The target is an XRE family transcriptional regulator from Bacilli.

Target sequence: MLRITLAAARVNVGMKQEEAAEALSAILGEKVTRQKVAYYEQHPDDTPIKFANAFSKIYNISRDNIFFNCESTLSYTIKNRREVS

Starting nanobody, numbered sequentially along the chain: QVQLQESGGGSVQAGGSLRLSCVASGSGVSIVSTDWYRQAPGKQRELVAGINSFGDIDYGDFVKGRFTISRDNAKNTVYLQMDSLKPEDTAVYYCAAIGHSRGRYVGLYWGHGTQVTVSS

A model of the two together, with the target as the first chain:
């Protein structure tokens, strides 16, 4: 299954991180900062289910097509991946 | 622009059912996700159910199988079937839609809301 990063999904729909934070804040009913968006882009395996769903909605892409694994060192480990449904 | 119209709200006894409808109209914007939210007096707005263009569905934790979201693309309508209603479900229910144009995010649109009142 082809997957893209959170950052790629955001760029594909023409959004800056600030714009994504504003849209997420509206959808989730809580304040979401640009820094939180940046954090999840750098640590995708820390993304809560509610944020994964919200990202999927604003970026118009299935949750299954977004990569939620962290690969900061290119050291690939499946055991630390969070399940997103 | 997009306009959303909710209908189907009203008063019912506990244990009853209601079906809410959200009809979208307008041009120039593709709706990529439609959600139902609710807000009771003094409480924060919370997600009830959502459906996107891929058929992915999510529900708020409190739903516990009592509500079902569905879509009729021919009518530009999203439905919320609410069964086994409880007094705690009393709230104004809003539909909200995420719009894209030419593959880009353009906005979040809200309806005016419909009142649901559940009596014990």
């Amino acid at each position: 299954m082809l997957r893209i990063t959170l950052a790629a999904a955001r760029v594909n729909v023409g959004m800056k991180q600030e714009e994504a934070a504003e849209a997420l804040s509206a959808i989730l009913g809580e304040k979401v900062t640009r820094q939180k968006v940046a954090y999840y882009e750098q640590h995708p395996d820390d993304t809560p289910i509610k944020f994964a769903n919200a990202f999927s909605k604003i970026y118009n892409i299935s949750r299954d097509n977004i990569f939620f694994n962290c690969e900061s060192t290119l050291s690939y480990t499946i055991k630390n991946r969070r399940e997103v449904s | 622009q997009v306009q959303l119209q909710e209908s189907g709200g009203g008063s019912v006894q506990a244990g009853g059912s209601l079906r809410l409808s959200c009809v979208a109209s307008g041009s120039g914007v593709s709706i990529v996700s439609t959600d139902w939210y609710r807000q009771a007096p003094g409480k924060q707005r919370e997600l009830v159910a959502g459906i996107n263009s891929f058929g992915d569905i999510d529900y708020g934790d409190f739903v516990k199988g009592r509500f079902t979201i569905s879509r009729d693309n021919a009518k530009n309508t999203v439905y919320l079937q609410m069964d086994s209603l409880k007094p705690e479900d009393t709230a104004v229910y809003y539909c909200a839609a995420i719009g894209h144009s030419r593959g880009r995010y353009v906005g979040l649109y809200w309806g005016h809301g419909t009142q649901v009142t559940v009596s014990s």

All structures and outcomes here are computed predictions, untested by experiment.

## Variant 1

Ser53Phe in CDR2 with Leu108Gly in CDR3 is expected to hurt binding. Phenylalanine cannot keep the serine's hydrogen bond to target Asn60 and only grazes that residue, while glycine gives up the leucine's packing against target Ala26 and Ile27. Either loss could be responsible.

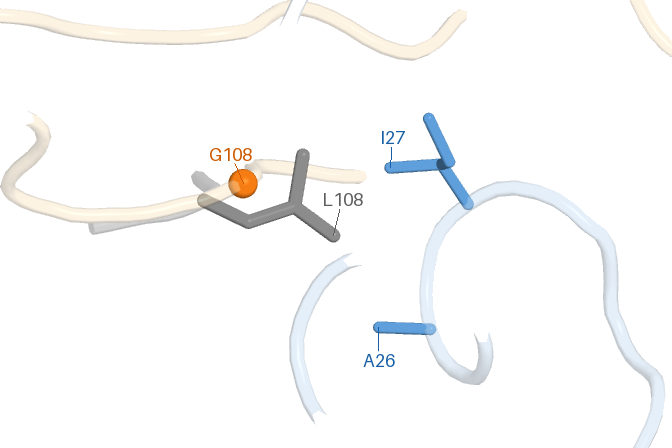
Leu108Gly beside target Ala26 and Ile27, with the old side chain gray, the new one orange and target residues blue. Dashes in these pictures mark polar contacts in a single prediction; the description keeps to bonds found in a majority of the models.

## Variant 2

Pairing Ser53Phe with Asp58Trp, both in CDR2, is predicted to diminish binding sharply. Asp58 normally hydrogen-bonds to target Asn53 and forms a salt bridge with target Lys57, so both substitutions replace polar partners with bulky rings. No reliable pose emerges.

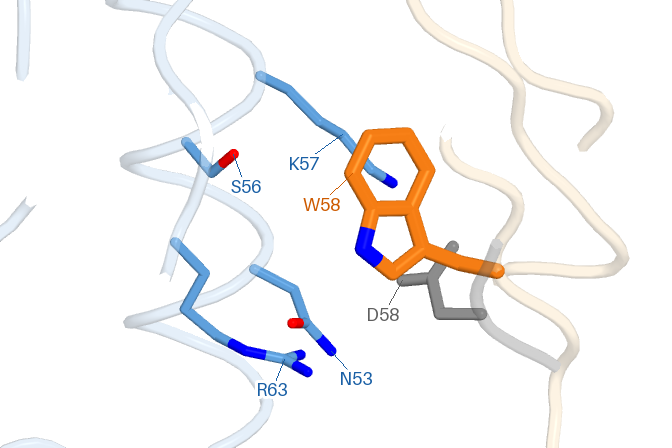
Asp58Trp with target Asn53, Ser56, Lys57 and Arg63.

## Variant 3

Phe54Tyr and Asp56Ser in CDR2 leave predicted binding about level, and the incumbent stays. The tyrosine still packs on target Asn60 and Ile61, but both positions lose contact with target Ser62. Elsewhere, binder Tyr37 and Asp58 lose hydrogen bonds while Tyr105 and Trp110 gain packing, perhaps in compensation.

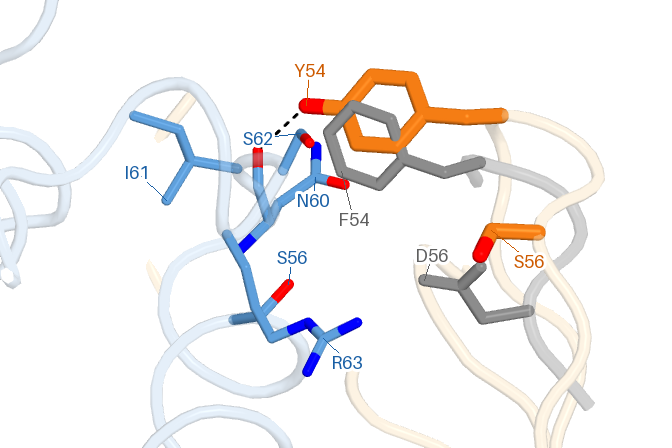
Phe54Tyr and Asp56Ser near target Asn60, Ile61 and Ser62.

## Variant 4

Asp35Glu in CDR1 with Tyr105Asp in CDR3 is expected to hurt badly, and the complex cannot be placed with confidence. Glutamate retains the charge that pairs Asp35 with target Lys57. Aspartate, however, replaces a ring packed on target Met15 and Ala23, probably a poor site for a charge.

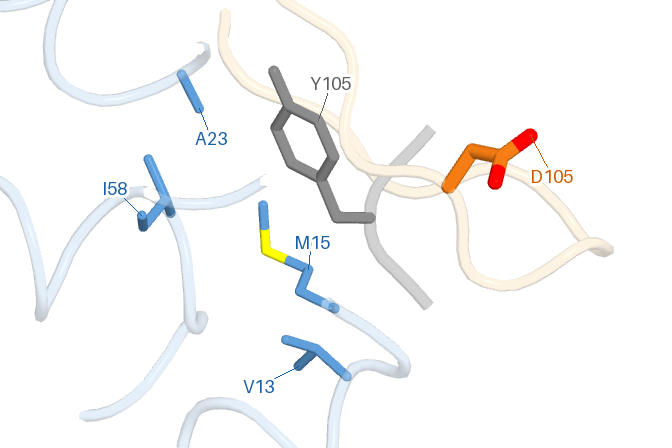
Tyr105Asp overlaid on the earlier pose, with target Val13, Met15, Ala23 and Ile58.

## Variant 5

With Asp58Gln and Tyr105Leu, predicted binding falls steeply and the pose becomes uncertain. Neutral glutamine cannot form a salt bridge with target Lys57, and leucine, though hydrophobic, lacks the broad ring that covers target Met15 and Ala23. Their effects cannot be separated.

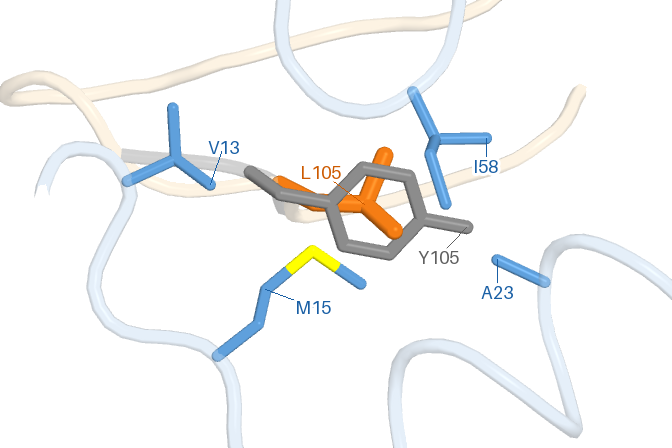
Tyr105Leu with target Val13, Met15, Ala23 and Ile58.

## Variant 6

Combining Asp35Phe with Phe54Tyr is predicted to boost binding, making this the incumbent. Phe35 trades the salt bridge for packing on target Ile27 and Lys57, whose long aliphatic stem can suit a ring. Tyr54 keeps target Asn60 and Ile61 but leaves Ser62. Binder Ser33 gains a hydrogen bond to the target's Lys57 backbone, while binder Asp56 loses its bond to Ser62. Variant 3 hints that Phe35 matters more, but neither substitution is tested alone.

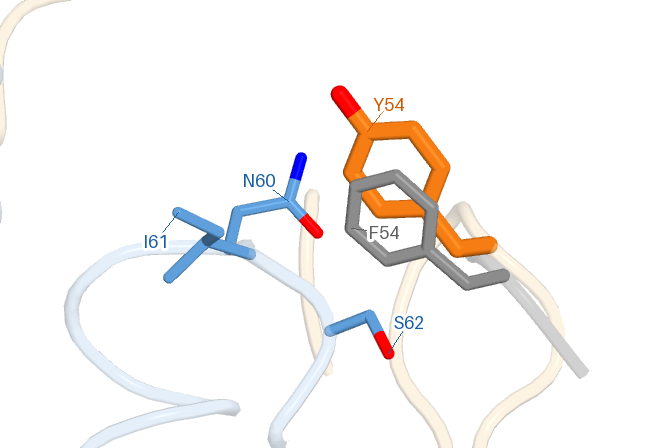
Phe54Tyr with target Asn60, Ile61 and Ser62.

## Variant 7

Asn52Asp and Asp56Glu in CDR2 are expected to help, and both carry forward. Asp52 adds a salt bridge to its existing packing on target Lys57. Asp56 made only glancing contact, whereas the longer glutamate hydrogen-bonds to target Ser56, Ser62 and the Arg63 backbone, and pairs with Arg63's charge. Those gains apparently outweigh the nearby like charge of target Asp64. Binder Tyr54 also gains a hydrogen bond to the target's Asn60 backbone.

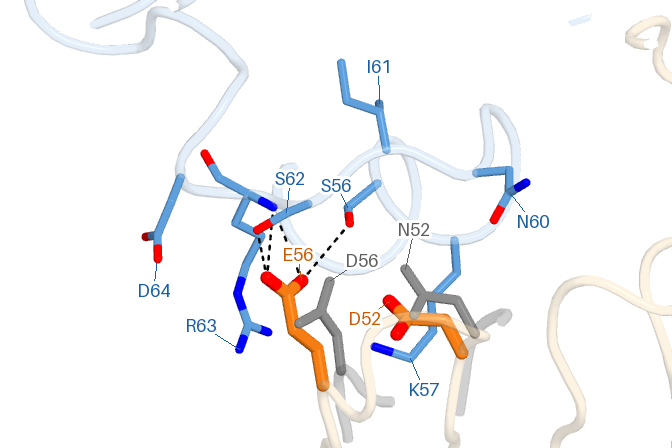
Asp56Glu and Asn52Asp near target Ser56, Lys57, Ser62, Arg63 and Asp64.

## Variant 8

Gly103Leu plus Tyr105Trp in CDR3 is predicted to diminish binding. Like the glycine, leucine only brushes target Asn12 and Val13. Tryptophan keeps the backbone hydrogen bond to target Val13 and the packing on Met15 and Ile58, and adds Ala23. These contacts do not explain the decline.

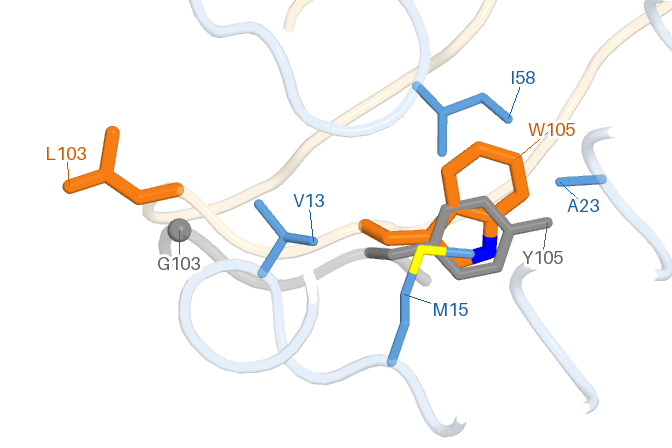
Tyr105Trp and Gly103Leu near target Val13, Met15, Ala23 and Ile58.

## Variant 9

Ile98Val with Leu108Ile in CDR3 is predicted to boost binding and becomes the incumbent. The shorter valine lets go of target Ile27 but holds Ile58. Where Leu108 hardly reached target Ala26, isoleucine packs on Ala23 and Ile27, and binder Tyr105 regains Ala23. Together they seem to fit this hydrophobic helical surface more closely.

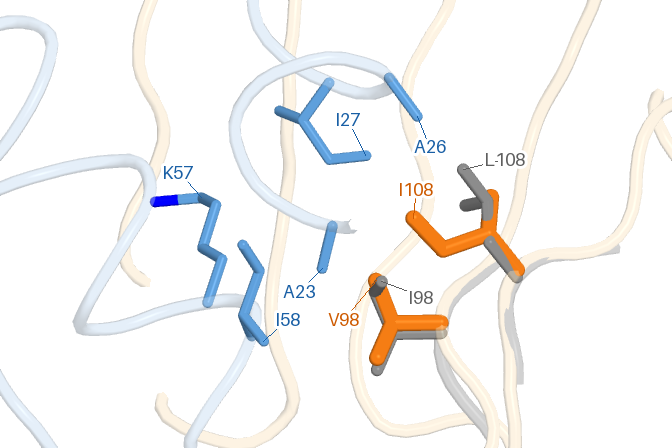
Ile98Val and Leu108Ile near target Ala23, Ala26, Ile27 and Ile58.

## Variant 10

Phe35Trp and Asp58Tyr are expected to hurt considerably, leaving no dependable pose. The larger ring may crowd target Ile27 and Lys57, and tyrosine removes the acid that engages target Asn53 and Lys57, as in variants 2 and 5.

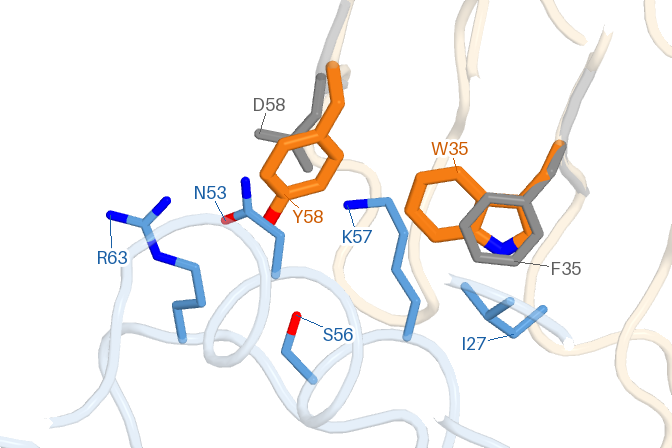
Asp58Tyr and Phe35Trp overlaid on the earlier pose, near target Ile27, Asn53 and Lys57.

## Variant 11

Arg104Tyr with Tyr105Ser in CDR3 brings a large predicted loss of binding and an unresolved pose. In the incumbent, Arg104 rests on target Val13, and Tyr105 spans target Val13, Met15, Ala23 and Ile58. Serine is probably too small and polar to cover that patch.

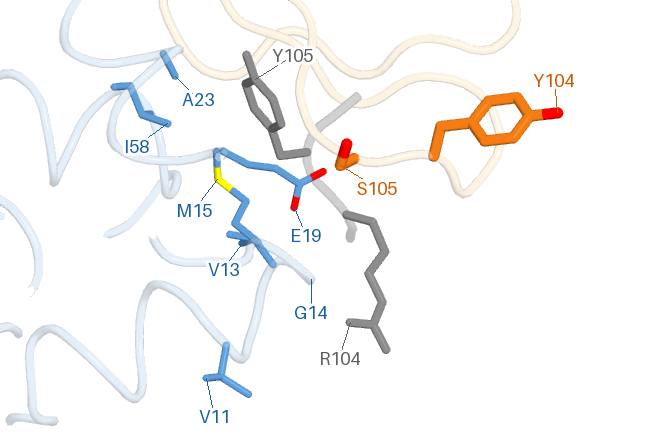
Tyr105Ser and Arg104Tyr overlaid on the earlier pose, near target Val13, Met15, Ala23 and Ile58.

## Variant 12

Gly50Asp in CDR2 with Tyr105Trp is expected to make little difference, so neither is kept. Asp50 turns a marginal contact into packing and a salt bridge with target Lys57, which already has acidic partners. Tryptophan loses packing on target Val13 but preserves the tyrosine's other contacts. This suggests that position 105 tolerates a larger ring and that Leu103 may have been the liability in variant 8.

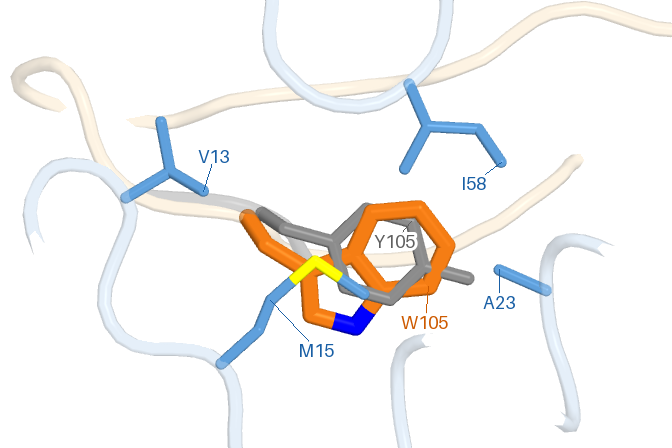
Tyr105Trp with target Val13, Met15, Ala23 and Ile58.

## Variant 13

Tyr54Phe together with Ile108Tyr is expected to hurt. Phenylalanine keeps the packing on target Asn60, Ile61 and Ser62 but, lacking a hydroxyl, drops the hydrogen bond to the Asn60 backbone. Tyr108 retains target Ile27 and shifts from Ala23 to Ala26. Both changes may contribute.

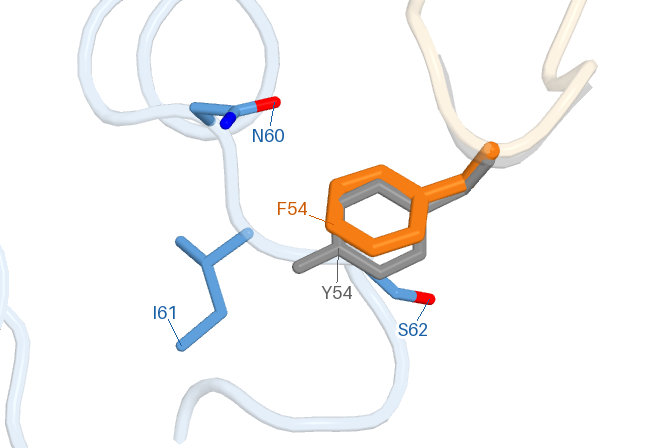
Tyr54Phe with target Asn60, Ile61 and Ser62.

## Variant 14

Ser33Arg in CDR1 with Gly103Tyr is predicted to diminish binding greatly, and no credible pose remains. Ser33 sits against target Lys57 and hydrogen-bonds to its backbone, so arginine would bring bulk and like charge there. Tyrosine replaces a glycine that scarcely meets the target but may shape CDR3.

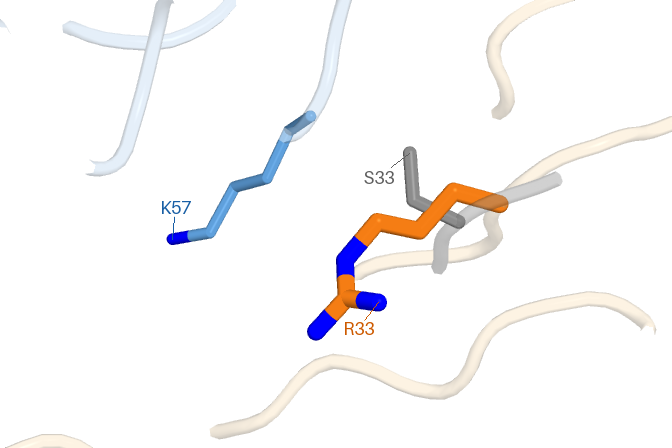
Ser33Arg beside target Lys57.

## Variant 15

For Gly103Ser and Arg104Pro, the prediction is much weaker binding, without a settled pose. Proline removes the long side chain lying on target Val13. Both substitutions also restrict the backbone, which could displace neighboring binder Tyr105.

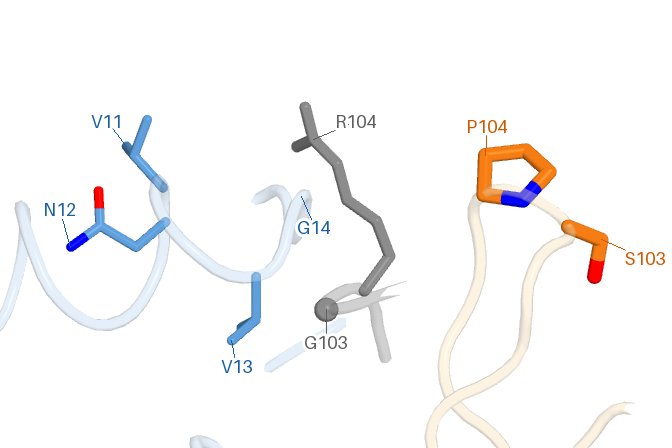
Arg104Pro and Gly103Ser overlaid on the earlier pose, near target Asn12, Val13 and Gly14.

## Variant 16

Val32Asn in CDR1 with Glu56Ser is expected to hurt severely. Asn32 packs on target Asn60 as valine did, but serine loses the glutamate's hydrogen bonds to target Lys57, Ser62 and Arg63. Binder Ser53, His100 and Tyr105 also shed contacts. Serine may cost more here than in variant 3 because it now replaces a better-connected residue.

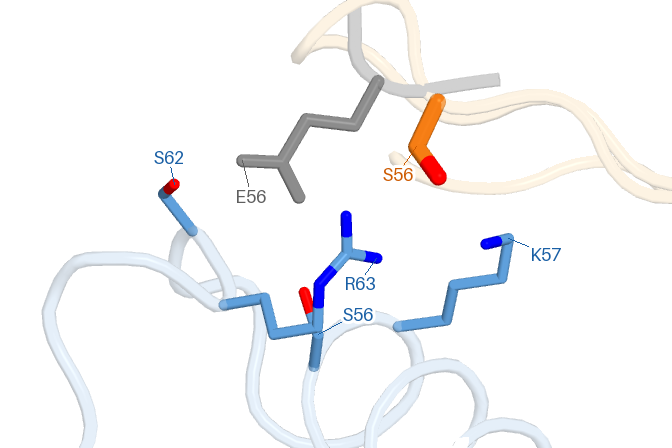
Glu56Ser with target Ser56, Lys57, Ser62 and Arg63.

## Variant 17

Ser53Leu with Ile108Asn is predicted to diminish binding substantially, and the pose is indeterminate. Leucine cannot supply the serine's hydrogen bond to target Asn60, while asparagine would put a polar amide against target Ala23 and Ile27. Each looks chemically mismatched.

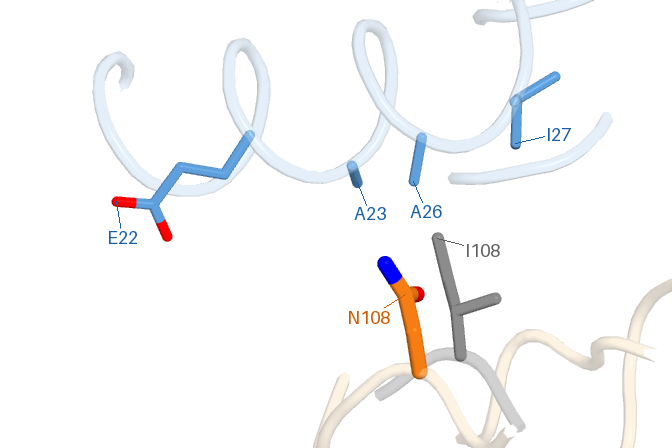
Ile108Asn with target Glu22, Ala23, Ala26 and Ile27.

## Variant 18

Ser33Asp and Arg104Trp are expected to hurt heavily, again without a trustworthy pose. Although aspartate complements the charge of target Lys57, it may fail to replace the serine's hydrogen bond to that residue's backbone. Tryptophan might also fit target Val13 less well than flexible arginine does.

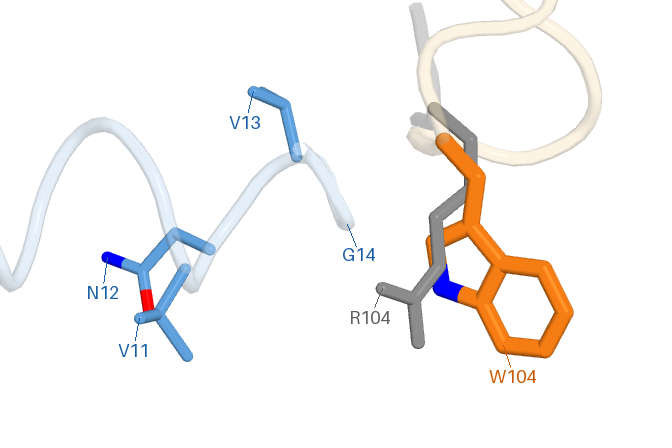
Arg104Trp with target Val11, Asn12, Val13 and Gly14.

## The resulting design

The best design is variant 9, carrying Asp35Phe, Asn52Asp, Phe54Tyr, Asp56Glu, Ile98Val and Leu108Ile. It has a confidently modelled interface and is predicted to bind far better than the starting nanobody.

Final sequence: QVQLQESGGGSVQAGGSLRLSCVASGSGVSIVSTFWYRQAPGKQRELVAGIDSYGEIDYGDFVKGRFTISRDNAKNTVYLQMDSLKPEDTAVYYCAAVGHSRGRYVGIYWGHGTQVTVSS

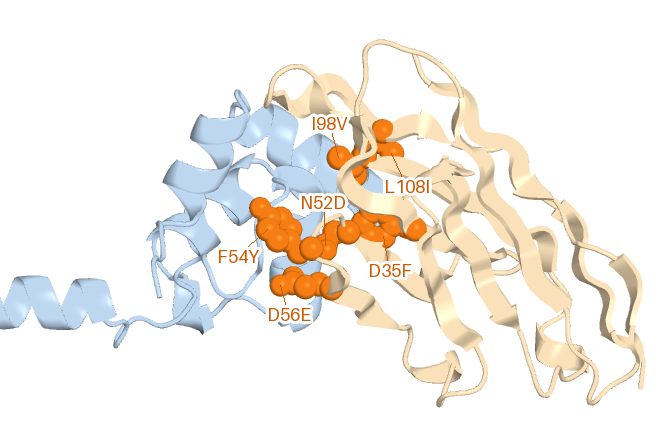
The final complex, with the target pale blue, the binder pale orange and side chains that differ from the start as orange spheres.

## What the target wants

Because substitutions come in pairs, preferences at single positions are inferences. Around target Lys57, the predictions favor a mix of charge and packing: aspartates at binder positions 52 and 58, phenylalanine at 35, and a small serine at 33 to meet the backbone. Another acid at 50 shows no clear benefit.

Along the target loop from Asn60 to Arg63, they favor hydrogen-bonding side chains on the binder: serine at 53, tyrosine at 54 and a long glutamate at 56.

The hydrophobic surface of target Val13, Met15, Ala23, Ile27 and Ile58 appears best served by a large aromatic at binder position 105, valine at 98 and isoleucine at 108. Binder Tyr37 and His100, never varied, add packing and hydrogen bonds to the target backbone.

The predictions argue against hydrophobic bulk at binder position 53, removing the acid at 58, shortening Glu56, and placing small or polar residues at 105 or 108. Ser33, Gly103 and Arg104 are best left alone, since every variant that changes one of them is expected to hurt binding.